A binder at this site on UPF0234 protein UT18_C0003G0054 had to cover a small hydrophobic patch bordered by both acidic and basic side chains, while finding partners for the exposed backbone of nearby loops. Every structure and binding effect described here was predicted by computation, not measured.

Target sequence: MAKDSSFDIVSDFDHQEMVNAVDQAKREIMGRYDFKGSISTVDFEAKEALLIHTEDDYRLKSIIDILESKIIKRGLSLKILDLTSPVDYATGGTVRKKIPFKKGLKSEDAKLISKLIRENYPKVKPNIQGEEIRVVSAKKDELQSVINFLKEQNFNFPLQFENYR

Starting nanobody sequence: QVQLQESGGGLVQPGGSLRLSCAASGFTISDYSMSWVRQAPGEGREWVSTIMEGGGKAYYADSVKGRFTIARDNVKNTLYLLMDSLKSDDTAVYYCARFGSGGSDLDYWGQGTQVTVSS

In silico complex, binder last:
Amino acid sequence: MAKDSSFDIVSDFDHQEMVNAVDQAKREIMGRYDFKGSISTVDFEAKEALLIHTEDDYRLKSIIDILESKIIKRGLSLKILDLTSPVDYATGGTVRKKIPFKKGLKSEDAKLISKLIRENYPKVKPNIQGEEIRVVSAKKDELQSVINFLKEQNFNFPLQFENYR
Amino acid sequence: QVQLQESGGGLVQPGGSLRLSCAASGFTISDYSMSWVRQAPGEGREWVSTIMEGGGKAYYADSVKGRFTIARDNVKNTLYLLMDSLKSDDTAVYYCARFGSGGSDLDYWGQGTQVTVSS
């Protein structure tokens, strides 16, 4: 009679919108007089990271500020960016920063989410499947409650709920 | 129950100033990134400004940078948009909105407040 319902928890973003945001940032960088004649580049490392190379720390900060503004403008979350990486000070006094994207749930994050669900919804069964979580319940309204609960936790990484069955 | 309620809109002359307010209930406003988005008649929605959760950094659309200030009063649980040097192009309905978990989508919106800039 009753069949289980489910949804998936994923962490993802629209990469083409990120490309569009980076292109807009590059155009602003090229047009500003305080970058004229400087090395200031923003490149993708595949679909996994941004690589910034510029002349000093405060051009780096300015480039990051520009990027963040364009990312928000495109409707993307700044939580996509992992800004914890150190600045690499290169020979010749230039600076580089690799900014990985937070894409796919890390093991630690998946375990945290699964623990929160089990503690607050004992009849709901989260199952970690690689970089995603399948959440199963006999009751659809419990699944909606889980989604609402997770939206209120304000994680530091992007989160989407999809593939409702 | 999450609710957002905007106020402070009105008719103002070019060059004038307004302060929009967005009273939040059902959640602590400082725990979330909060945005102002506007919609002019016959046009799509245009992002205006975002303030990040915590003591967070503020971001502005190019069209309002230097003229608008987003701010948050954590005691009153209220978001503000301080608008200076208003232009006719700023005429729109202004919505406050909250970023959901992970900050991927604006999940709760207010009803909007009308700002009209006209000589």

Residues were numbered sequentially along each chain, not by an antibody scheme. At the start, the binder's CDR2 and framework covered target I72 and L78, while CDR1 and CDR3 met the region around target E152. Each variant was made from, and compared with, the best design so far, called the incumbent.

The first change was Y32->F in CDR1, where tyrosine had hydrogen-bonded to the side chain and backbone of target E152. The variant ranked higher and became the incumbent. Phenylalanine rested against E152, and binder G102 traded a backbone bond to target S77 for one to L159. The ring apparently served better without its hydroxyl, which is costly to remove from water.

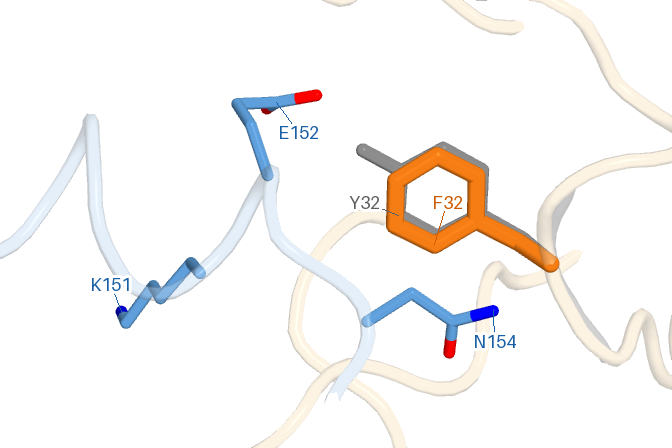
Y32->F near target K151, E152 and N154, with the old side chain gray, the new one orange and target residues blue. Each close-up shows one of several predicted models, with close polar atoms joined by dashes; the description keeps to bonds found in a majority of the models.

In CDR3, G102->Y replaced the glycine now bonded to the backbone of target L159. Predicted binding was about the same, and glycine stayed. Tyrosine kept that bond, hydrogen-bonded to the backbone of target D12, F13 and D14, and touched S77, I80 and P158. These added contacts brought no evident benefit.

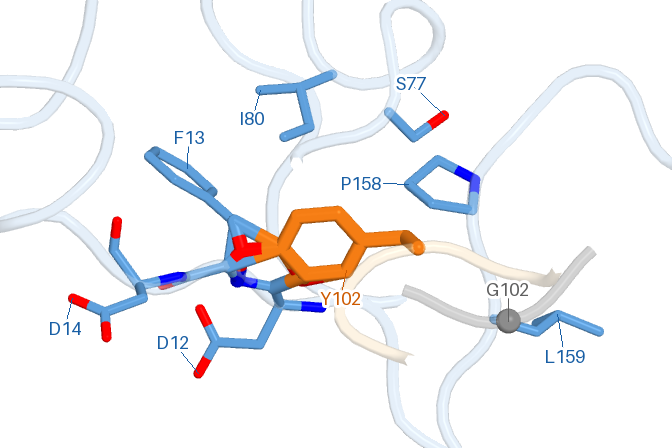
G102->Y among target D12, F13, D14, S77 and L159.

F99->W and S101->G came together in CDR3. F99 had lacked a steady partner, whereas S101 had touched target K151 and bonded to the backbone of N154 and F155. The pair was predicted to boost binding and was carried forward. W99 grazed target I72, G75 and L76, G101 paired with the backbone of target K151, and binder S104 gained hydrogen bonds to target L159 and Q160. The loop may have settled more comfortably, but neither change was tested alone.

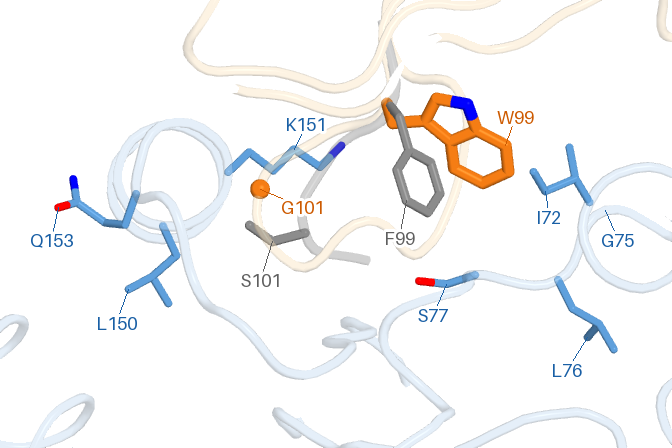
F99->W and S101->G with target I72, G75, L76 and K151.

The next variant combined E53->A in CDR2 with G102->S. E53 had formed a salt bridge with target K79, and G102 had lightly brushed several target residues, including F155 and L159. This variant ranked lower and was dropped. A53 scarcely reached target N154, while S102 bonded to the backbone of target L159 and touched F161. The lost salt bridge was a plausible cost, though this pair alone could not establish it.

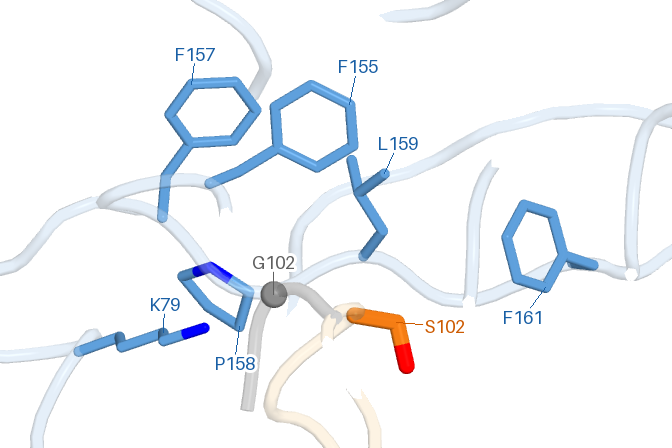
G102->S in the paired variant, near target K79, L159 and F161.

Y59->H altered a CDR2 tyrosine that had hydrogen-bonded to target E68 and lain against E68, I72 and L78. The change was predicted to be harmless, but was not adopted. Histidine still touched target E68 and I72 and bonded to S69, suggesting that a smaller polar ring could do much the same job.

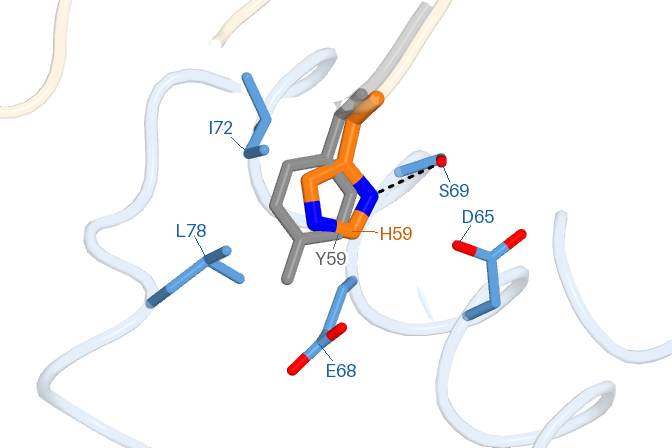
Y59->H beside target E68, S69, I72 and L78.

G102->S was then made alone, at the glycine lying loosely against target F155 and L159. The ranking hardly moved, and the incumbent stood. Serine again bonded to the backbone of target L159. Its neutrality pointed to E53->A, alone or in combination, as the source of the earlier loss.

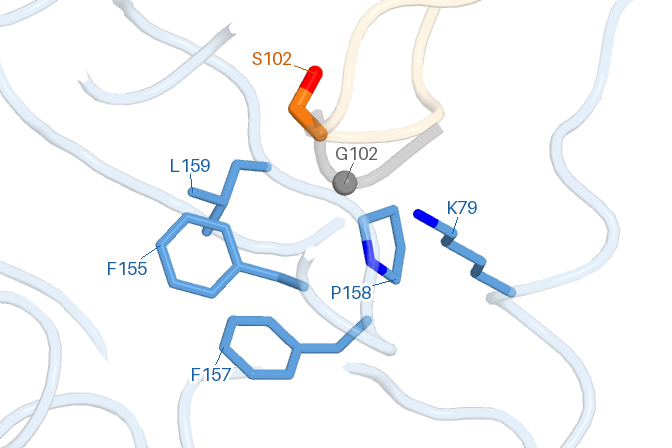
G102->S alone, near target F155, P158 and L159.

Y59->V put a short, branched side chain in place of the ring spanning target E68, I72 and L78. Predicted binding was far weaker. Valine touched only target S69, and new backbone bonds elsewhere did not compensate. Since histidine had been tolerated, this position probably needed a ring's reach to E68 and I72, perhaps along with a polar group.

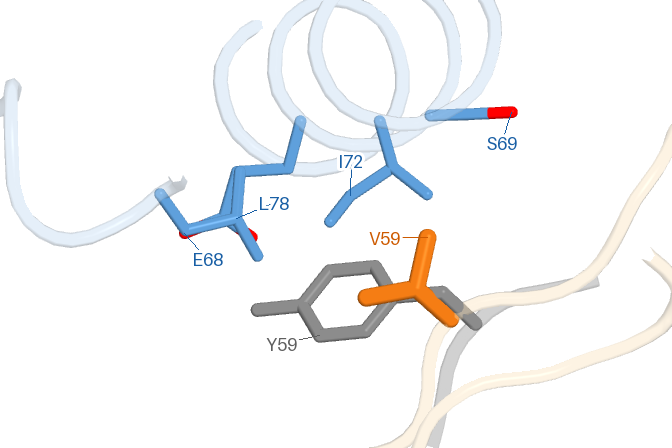
Y59->V beside target E68, S69, I72 and L78.

Two tryptophans entered with M52->W in CDR2 and G103->W in CDR3. Methionine had contacted target L78, and the glycine backbone had bonded to target S77. Together they were expected to hurt. W52 still met target L78 and W103 reached target F161, but the S77 bond disappeared, as did binder S104's bonds to target L159 and Q160. Bulk may have displaced CDR3, although the two changes were not separated.

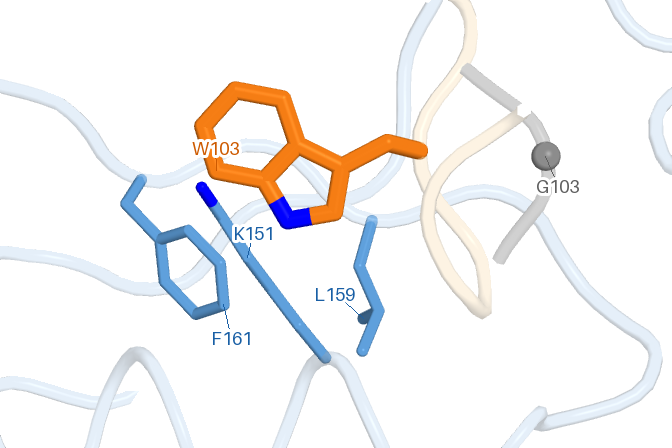
G103->W near target K151, L159 and F161, with the old binder overlaid on the new pose.

F32->R exchanged the ring lying against target E152 for a positive charge. The variant ranked lower. Arginine formed a salt bridge with E152, bonded to the backbone of target K151 and E152, and touched N154. As with tyrosine, polar bonds here may not have repaid the cost of shedding water.

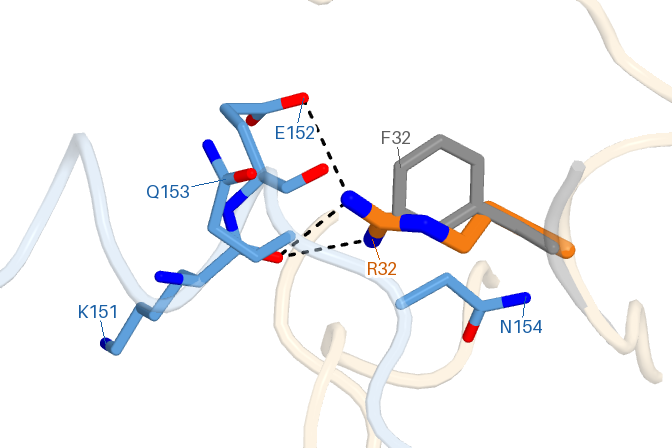
F32->R with target K151, E152, Q153 and N154.

In CDR3, S104->Y replaced a serine that had hydrogen-bonded to target Q160 and the backbone of L159. This was predicted to diminish binding. Tyrosine stayed against Q160 but made neither bond, probably because its hydroxyl sat too far from the binder's main chain.

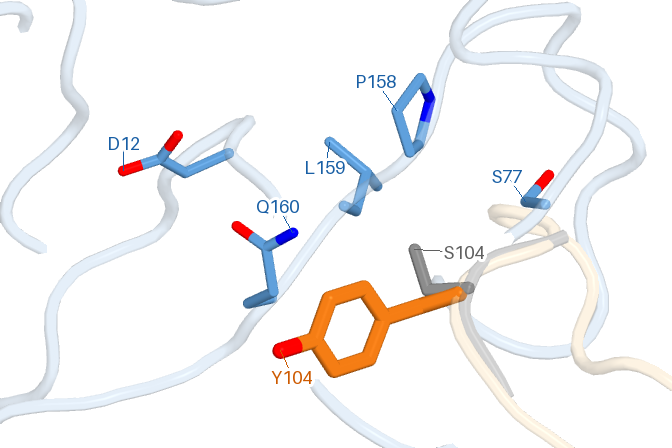
S104->Y near target P158, L159 and Q160.

K57->R changed a CDR2 lysine that had formed salt bridges with target D65 and E68 while lying near the like-charged K61. It was predicted to be harmful. Arginine kept both bridges and no longer sat close to K61, so the contacts did not explain the result.

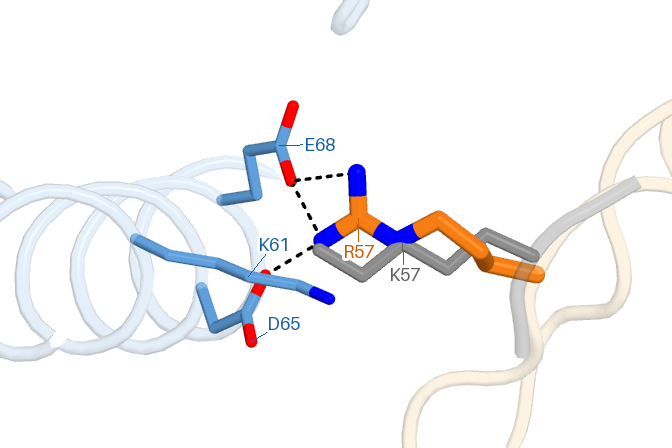
K57->R among target K61, D65 and E68.

G100->A added a methyl group to a CDR3 glycine that had only skimmed target K151. Predicted binding was stronger, and this variant became the incumbent. Alanine nestled against K151, binder W99 settled onto target L76, and binder G101 gained backbone bonds to target K79 and F155, although binder G103 lost its bond to target S77. The methyl may have both filled a gap and steadied a flexible loop.

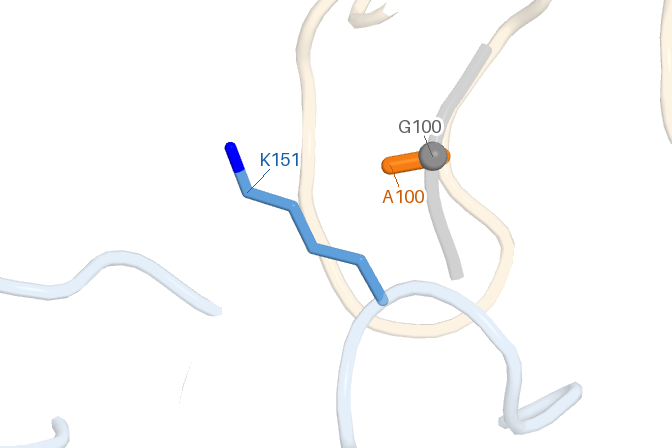
G100->A beside target K151.

G102->I came next, at a glycine whose backbone now paired with that of target L150, K151 and Q153. The change was expected to hurt and was discarded. Isoleucine contacted target K151, F155, L159 and F161, but its backbone bonded to L159 instead, and binder S104 lost bonds to target L159 and Q160. Tyrosine and serine had been tolerated in earlier incumbents, so the cost may have come from branching or from disturbing the newer backbone arrangement.

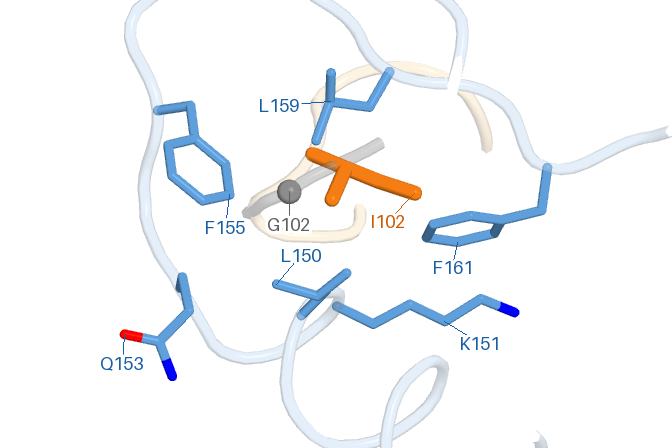
G102->I among target L150, K151, Q153, F155, L159 and F161.

In CDR1, D31->L replaced an aspartate in marginal contact with target N154. Predicted binding was essentially unchanged, and aspartate was retained. Leucine was equally peripheral, suggesting that this side chain contributed little.

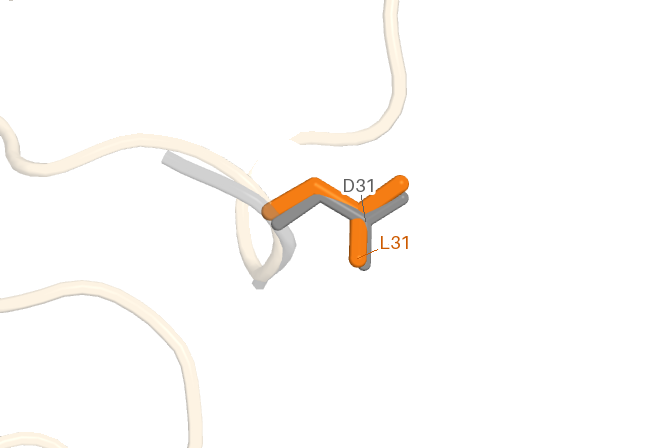
D31->L, with no target residue near enough to be drawn.

E53->S was paired with W99->H. By then E53 only brushed target K79 and N154, while W99 lay against target G75 and L76. The variant ranked far lower. S53 just reached target N154, H99 had no lasting contact, and binder G101 and G102 lost backbone bonds to target K79, F155 and L150. The large ring may have braced CDR3, but the loss of glutamate could also have mattered.

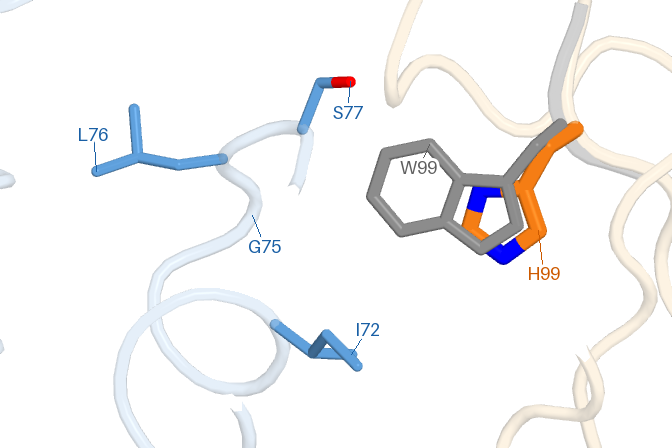
W99->H near target I72, G75, L76 and S77.

R98->E and G101->A were combined in CDR3. R98 had formed a salt bridge with target E152, and the G101 backbone had bonded to target K79, K151 and F155. The pair was predicted to diminish binding greatly. The binder shifted on the target, leaving E98 without a steady partner and A101 in faint contact with target L159. Repulsion from E152 and crowding of a tight turn were both plausible causes, and neither was isolated.

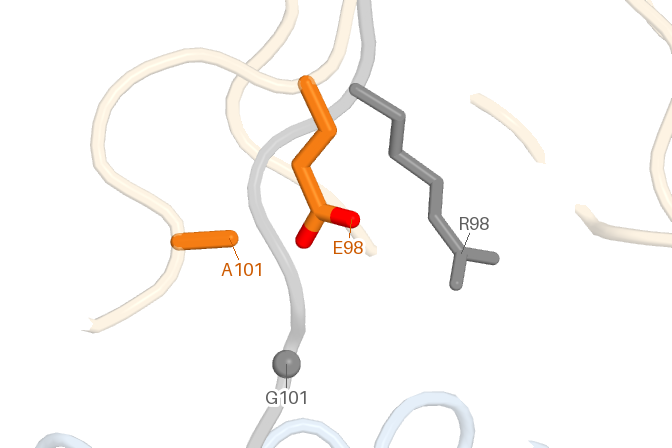
R98->E and G101->A, with the old binder overlaid on the new pose and no target residue near enough to be drawn.

The best design overall carried Y32->F, F99->W, G100->A and S101->G. It ranked far higher than the start, and its interface was predicted with confidence.

Final nanobody sequence: QVQLQESGGGLVQPGGSLRLSCAASGFTISDFSMSWVRQAPGEGREWVSTIMEGGGKAYYADSVKGRFTIARDNVKNTLYLLMDSLKSDDTAVYYCARWAGGGSDLDYWGQGTQVTVSS

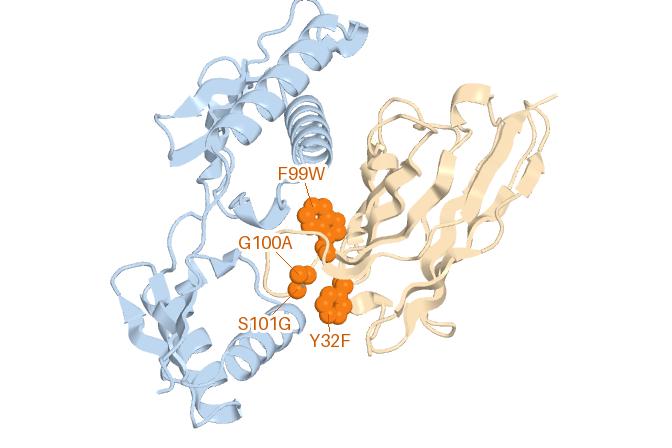
The final complex, with the target pale blue, the binder pale orange and side chains that differ from the start as orange spheres.

The predictions favored a binder that engaged two neighboring surfaces. On one, binder W47, T50, M52 and Y59 covered target I72 and L78, flanked by salt bridges from binder K57 to target D65 and E68 and from binder D62 to target K70. A polar ring was favored over valine at 59, and lysine over arginine at 57. Glutamate at 53 seemed worth keeping, while positions 47, 50 and 62 went untested.

On the other surface, the favored CDR3 had arginine at 98 facing target E152, tryptophan at 99 against target G75 and L76, and alanine at 100 against target K151. Glycines at 101 and 102 and a small hydroxyl at 104 bonded to the target's exposed backbone, while a nonpolar ring at CDR1 position 32 covered target E152. Variants that added bulk at 102 to 104 never ranked higher, and the paired changes that removed W99 or reversed the charge at 98 ranked far lower. Overall, the predictions favored a compact loop with its backbone bonds intact over larger side chains that merely added contacts.